# Mutating a nanobody against Immunity protein 22

The target is Immunity protein 22 from Gammaproteobacteria, or possibly one domain of it. The nanobody's site spans a helical stretch, neighbouring loops and a strand, and mixes hydrophobic side chains with charged ones. Nothing here has been assayed: all structures and effects on binding are a model's predictions.

Target sequence: MIKFKKGTIAIWAGFSNKPIDEWLKYTVGVEKSKGKSQIEKEIGYIDIDFFGYYSTENNEIVSIDDLVAEAGTQSLETDKKIIEQSKRLGINSGNRLYYYCNYEFLPDGIDKLYNDLTFIGNFED

Starting nanobody sequence: QVKLEESGGGLVQAGGSLRLSCAASGSTVRLFEMGWFRQAPGKEREFVADILIGDDTTYYADSVKGRFTIYRDNYKNTVYLQMNSLKPEDTAVYYCNARSVTGGRYYWGQGTQVTVSS

In silico complex, binder last:
Amino acid sequence: MIKFKKGTIAIWAGFSNKPIDEWLKYTVGVEKSKGKSQIEKEIGYIDIDFFGYYSTENNEIVSIDDLVAEAGTQSLETDKKIIEQSKRLGINSGNRLYYYCNYEFLPDGIDKLYNDLTFIGNFED
Amino acid sequence: QVKLEESGGGLVQAGGSLRLSCAASGSTVRLFEMGWFRQAPGKEREFVADILIGDDTTYYADSVKGRFTIYRDNYKNTVYLQMNSLKPEDTAVYYCNARSVTGGRYYWGQGTQVTVSS
């Protein structure tokens, strides 16, 4: 379940083996089909003015620190909290991330993956 | 940072045609997707057409299928929207948008006005 919450950022991160163009297709159809994109089916409403993503090239793995630096946060303090939580979840590296500014996500399942990514948490930003 | 510049808007009679252009400029950012949205006064922004840069797959809103064609220039990060058989209902500000392969958010142009008179 996704809900607008000003000053919050939701983060997904991890590793995906998909070629980059196939990975990007998860978000094709946002706003075009009104909830028929794969991301909207699994996460919910996507406001493209607040949603962002990042992928390394050629499935290169980087540290979680470097990955989180690509998120659209407002401060290094928020980055630090995201990194710490990622490490608590066992995620010390990856190649891909989603971030959703001003939204809060409540996942349906404990171990569900979102386009191969783990939901890290909701953070005040 | 990618900058999107739209052109080709204007006033046209119903049944007429216009071609919109959107040029992407800026850094060495590779684009994954470019497209068009429109917004009429008092209405929500709505999708018009989209093209995937890698394989030229296109998508259209039902309201424009058969009348509008999106395509791109093979040598430039430029997309075009050919609009034929225009109707007064097509009157709106048309916005180009794009997103990159490696990430970020969607980029938006400033918009170009299309006005279709009856």

Numbering is sequential along each chain and follows no antibody scheme. On the target, the helical stretch supplies D21, E22, L24, K25 and T27, the loops V28, V30, E31, K32, I48 and D49, and the strand F51 and Y53.

Every mutation is in the binder, whose binding loops are CDR1, CDR2 and CDR3. Each mutant is built on and compared with the baseline, the best design so far.

## G103R+R105G

In CDR3, G103 grazes target Y53 and Y54, while R105 lies against target F51 and hydrogen-bonds to the D49 backbone. What happens when glycine and arginine trade places?

The result is a large predicted loss, with no reliable binding pose. Removing the long side chain at 105 or adding one at 103 could be responsible.

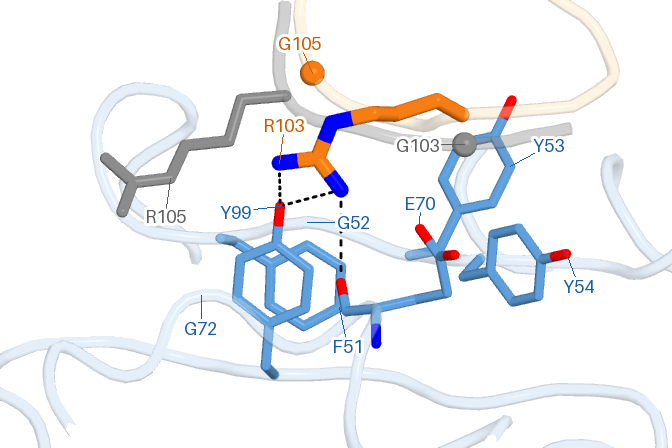
G103R+R105G near target F51, Y53 and Y54, with old side chains in gray, new ones in orange and target residues in blue. Throughout, dashed lines are the polar contacts of just the one model drawn; some don't hold up in repeat predictions, and the text doesn't count them.

## D55W+G103F+G104N

D55 in CDR2 brushes target K25, G103 brushes target Y53 and Y54, and G104 bonds to Y53 backbone to backbone. How do larger residues fare here?

They bring a large predicted loss. The binder cannot be placed with confidence, so no contacts reveal which mutation is at fault.

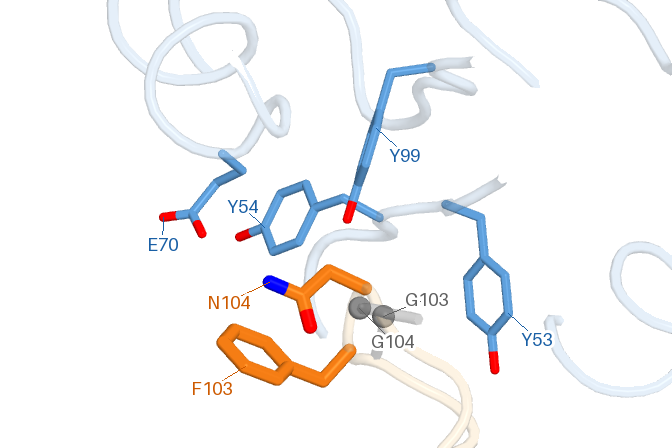
G103F+G104N beside target Y53, Y54, E70 and Y99.

## D50N+S100L

D50 in CDR2 rests against target K32 and forms a salt bridge with it, and S100 in CDR3 makes a backbone hydrogen bond to target Y53. What do asparagine and leucine do in their place?

A large predicted loss follows, and the pose becomes uncertain. Neutral asparagine cannot form a salt bridge, which is a plausible cause, though leucine's bulk may also matter.

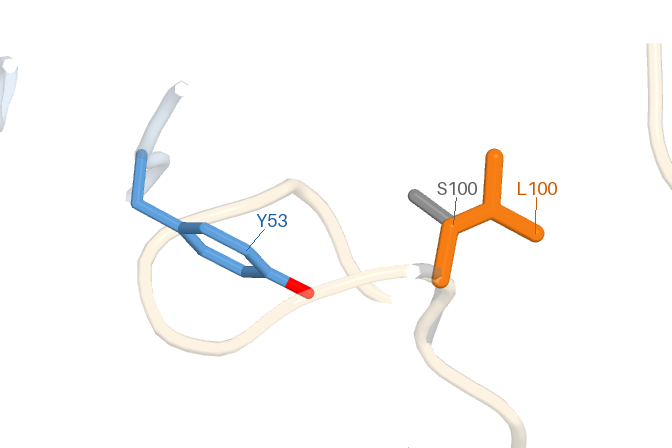
S100L beside target Y53, with the mutant overlaid on the baseline's pose.

## Y59F+S100T+R105K

Y59 in CDR2 touches target V28, S100 bonds to target Y53, and R105 meets target D49 and F51. What comes of three conservative swaps?

This is a predicted gain, and the mutant becomes the baseline. F59 touches target K32 as well as V28, T100 keeps the backbone bond, and K105 only skims target Y99. Binder R30 gains a salt bridge to target D21, while binder V101 leaves target I20. Phenylalanine may suit the hydrocarbon stem of K32, but no single mutation can be credited.

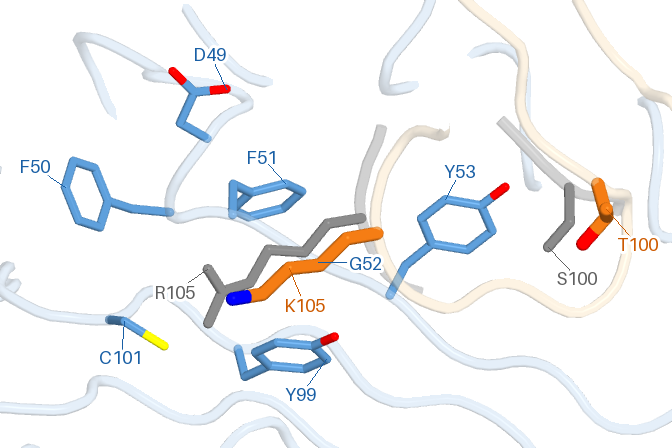
S100T+R105K near target D49, F51, Y53 and Y99.

## F32S+G104S

F32 in CDR1 nestles against target D21, L24 and V28, and G104 pairs with the backbone of target Y53. What does serine do at both positions?

The predicted loss is large, and no dependable pose emerges. Serine is probably too small and polar to cover L24 and V28 as the ring does, although G104S may contribute.

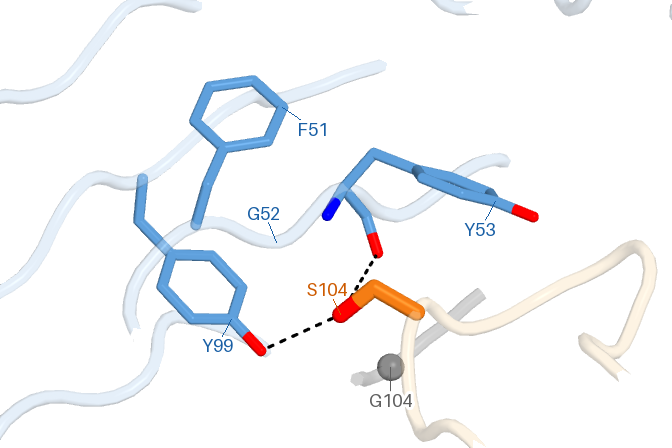
G104S next to target F51, G52, Y53 and Y99.

## V29Y+L52E+Y106F

V29 in CDR1 hardly reaches target E57, L52 in CDR2 leans on target V28, and Y106 in CDR3 leans on target I48. How does the interface respond to a new ring, a new acid and one less hydroxyl at 106?

It shows a large predicted loss. Y29 finds no lasting contact, E52 forms a salt bridge with target K25, and F106 stays on I48. Binder V101 regains target I20, and binder F32 loses target D21. An exposed salt bridge may be poor compensation for leucine's hydrophobic contact, but the other mutations could share the blame.

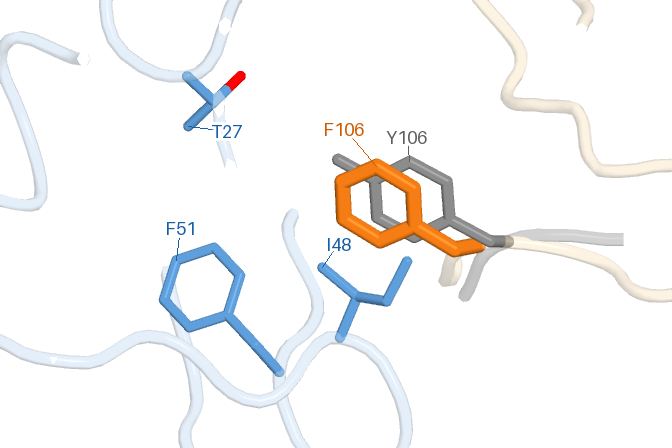
Y106F among target T27, I48 and F51.

## F32M+V101Y

F32 covers target D21, L24 and V28, and V101 in CDR3 also touches L24. What if the first becomes a flexible methionine and the second a tyrosine?

The model predicts a large loss and offers no trustworthy pose. Methionine may fit this surface less well than a flat ring, or tyrosine may crowd the space around L24.

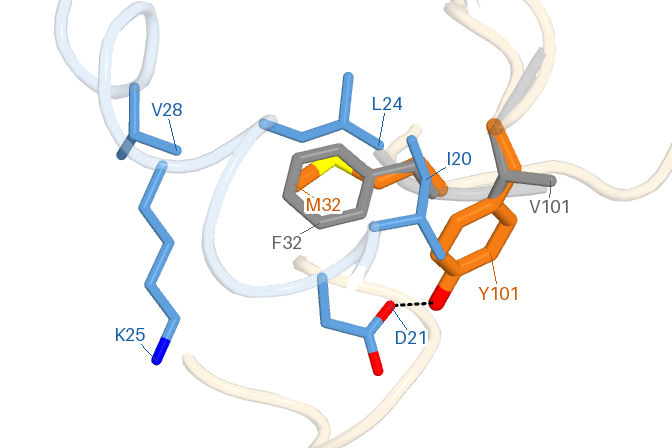
F32M+V101Y near target I20, D21, L24 and V28.

## G103F+G104I

G103 has only a glancing contact with target Y53, and G104 hydrogen-bonds to that residue's backbone. What happens when both glycines acquire hydrophobic side chains?

The pair gives a predicted gain and joins the baseline. F103 now makes a backbone hydrogen bond to Y53, and I104 sits among target T27, I48, F51 and Y53.

Binder F37 picks up target K32, binder L52 picks up target K25, and binder D55 comes close to the like-charged target E22. Binder R45 loses its salt bridge to target D49, while binder R99 and T100 give up their packing and hydrogen bond, respectively, with target Y53.

A likely explanation is that isoleucine covers a hydrophobic patch while the backbone bond moves along the loop. G103F also appears in the losing D55W+G103F+G104N, so it does not ensure a gain.

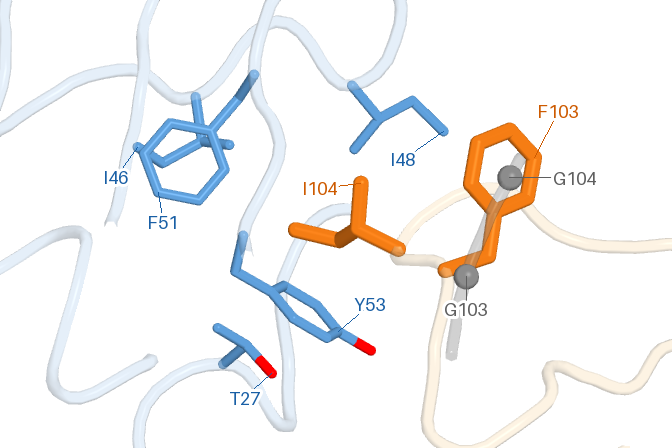
G103F+G104I among target T27, I48, F51 and Y53, with the earlier binder overlaid on the mutant's pose.

## F32Y+D50E

F32 lies on target D21, L24 and V28, and D50 pairs with target K32. What do an extra hydroxyl and a longer acid change?

Small as they are, they produce a large predicted loss. Y32 keeps the packing and adds hydrogen bonds to the backbone of target D21 and K25, and E50 keeps the salt bridge. Binder D55 is no longer near target E22, and binder Y106 loses a hydrogen bond to the target V30 backbone. These contacts do not readily explain so large a loss.

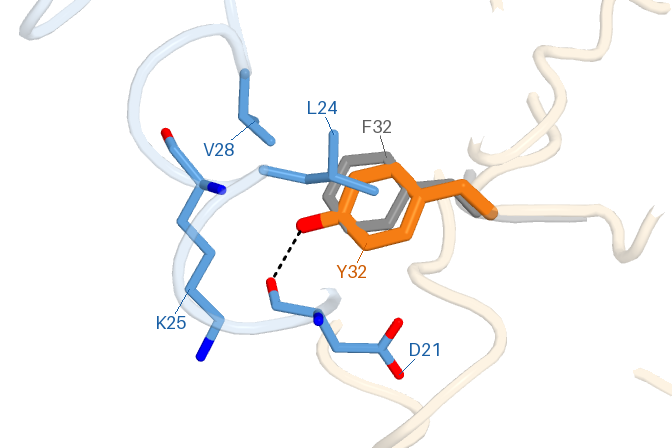
F32Y against target D21, L24, K25 and V28.

## E33V+T102D+Y106N

E33 in CDR1 forms a salt bridge with target K32, and T102 in CDR3 grazes target Y53. Y106 touches target K32 and I48 and bonds to the V30 backbone. What follows from removing one acid, adding another and replacing the ring?

The outcome is a large predicted loss with no settled pose. Two of the mutations remove partners of K32, which may undo the hold on that target loop.

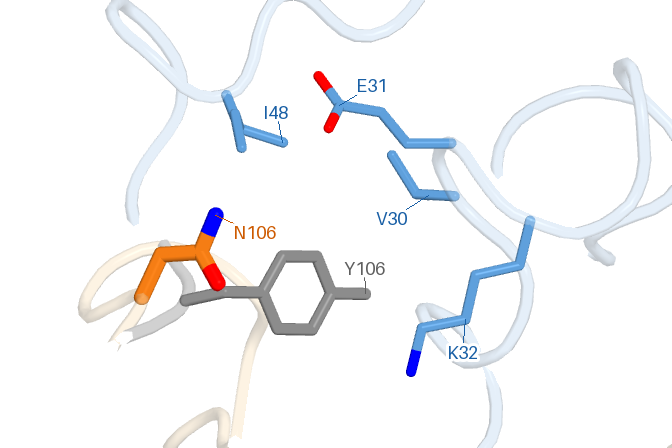
Y106N near target V30, E31, K32 and I48, with the mutant overlaid on the baseline's pose.

## F103G+K105R

F103 makes a backbone bond to target Y53, while K105 now lies along target I48 and forms a salt bridge with D49. What if both return to their starting residues?

That brings a predicted loss, milder than the earlier ones. G103 keeps the backbone bond, and R105 keeps the salt bridge but not the I48 packing. Binder I104 slips off target Y53, and binder Y106 loses its bond to target V30. F103, K105 or both may therefore help position their neighbours.

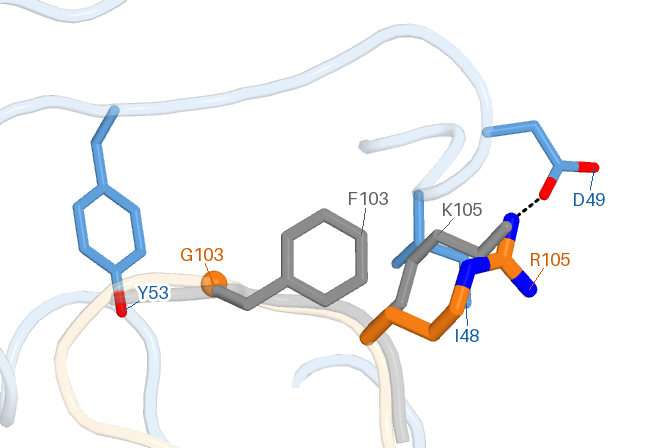
F103G+K105R beside target I48, D49 and Y53.

## R30I+F32L

In CDR1, R30 forms a salt bridge with target D21, and F32 contacts target D21, L24 and V28. How do two branched hydrophobic residues compare?

They cause a large predicted loss and leave the pose in doubt. Isoleucine cannot pair with D21's charge and leucine offers less surface than phenylalanine, so either may be responsible.

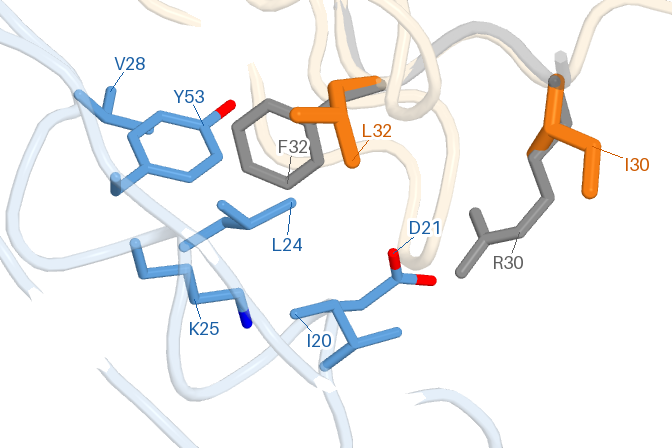
R30I+F32L near target D21, L24 and V28, with the mutant overlaid on the baseline's pose.

## R99N+Y106F

R99 in CDR3 hydrogen-bonds to target T27, and Y106 engages target V30, K32 and I48. What is the effect of shortening the first and removing the second's hydroxyl?

A large loss is predicted. N99 only brushes target Y53, and F106 only brushes target E31 and K32. Binder T100 regains its backbone bond to Y53, and binder D55 leaves target E22. The lost hydrogen bonds to T27 and V30 are plausible causes, along with the looser packing at 106.

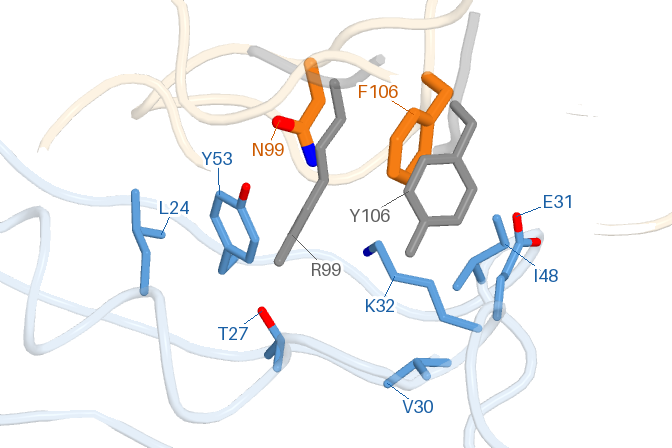
R99N+Y106F around target T27, V30, K32, I48 and Y53.

## I104G+Y106N

I104 covers target T27, I48, F51 and Y53, and Y106 spans target V30, K32 and I48. What happens when both become smaller?

The mutant takes a large predicted loss, and its pose shifts. G104 pairs with the Y53 backbone again, and N106 scarcely reaches I48. Binder R45, F59 and T100 regain contacts with target E31, K32 and Y53, respectively, while binder F32, F37 and L52 lose theirs with target D21, K32 and K25. The recovered contacts apparently cannot replace the lost hydrophobic cover.

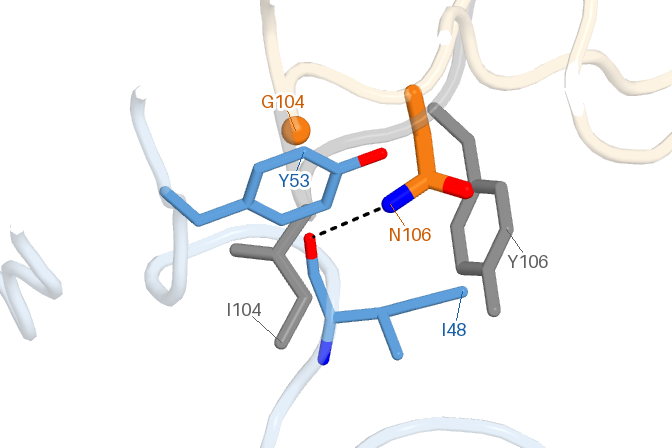
I104G+Y106N beside target I48 and Y53, with the baseline overlaid on the mutant's pose.

## D55E+K105Y+Y106I

D55 pairs with target K25 near the like-charged E22. K105 contacts target I48 and D49, and Y106 contacts target V30, K32 and I48. How do glutamate, tyrosine and isoleucine fare in these places?

Together they yield a large predicted loss. E55 keeps the K25 salt bridge, Y105 has no stable partner, and I106 retains only I48. Binder F37 and L52 lose target K32 and K25, and a backbone bond to target Y53 passes from binder V101 to T100. Losing the D49 salt bridge and tyrosine's reach to V30 and K32 probably contributes.

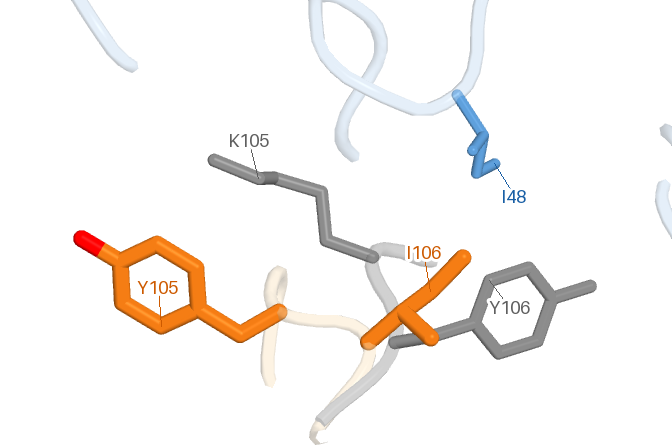
K105Y+Y106I beside target I48, with the baseline overlaid on the mutant's pose.

## F32Y+R99M

F32 rests on target D21, L24 and V28, and R99 bonds to target T27. What if the ring gains a hydroxyl while arginine becomes methionine?

The prediction is a large loss, without a credible pose. Methionine cannot reproduce arginine's hydrogen bond, but F32Y appears in another losing mutant too, so either could be the cause.

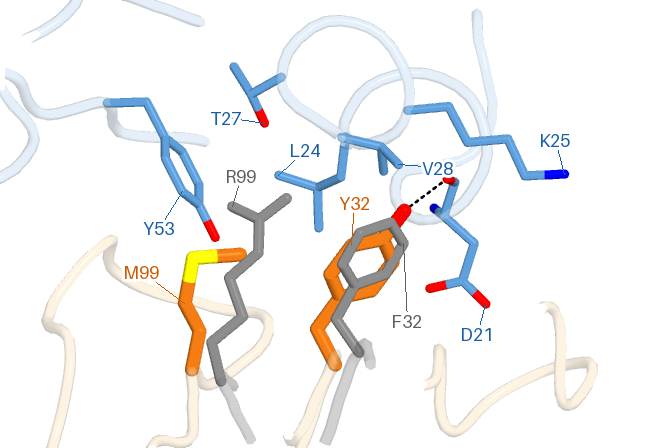
F32Y+R99M near target D21, L24, T27, V28 and Y53.

## The best design and what the target wants

The best design carries Y59F+S100T+G103F+G104I+R105K. It shows a large predicted gain over the start, and its interface is modelled with confidence.

Final nanobody sequence: QVKLEESGGGLVQAGGSLRLSCAASGSTVRLFEMGWFRQAPGKEREFVADILIGDDTTFYADSVKGRFTIYRDNYKNTVYLQMNSLKPEDTAVYYCNARTVTFIKYYWGQGTQVTVSS

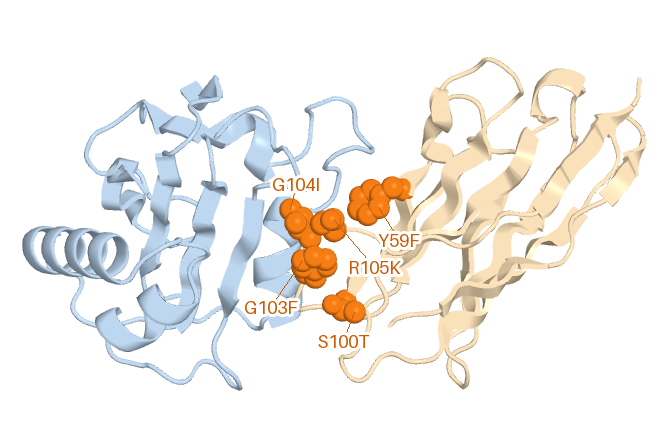
The whole final complex, with the target in pale blue, the binder in pale orange and side chains that differ from the start as orange spheres.

Every mutant combines mutations, so preferences at single positions are inferences. In CDR3, the predictions favor a branched hydrophobic residue at 104, covering target T27, I48, F51 and Y53, with backbone bonds from binder V101 and F103 to Y53. They favor lysine at 105 for target I48 and D49, tyrosine at 106 for target V30, K32 and I48, and a long hydrogen-bond donor, arginine, at 99 for target T27.

Along the target's helical stretch, they favor binder R30 opposite target D21, phenylalanine at binder position 32 over target L24 and V28, and the hydrophobic binder residues L52 and F59 against V28. Target K32 is best served by the binder acids E33 and D50 for its charge and the binder rings F37, F47 and Y106 for packing.

The predictions argue against shrinking the hydrophobic contacts or stripping the acids around target K32. Every mutant that replaces binder F32 or Y106 shows a large predicted loss, even when that residue only gains or loses a hydroxyl, and an added hydrogen bond or salt bridge does not by itself signal a gain.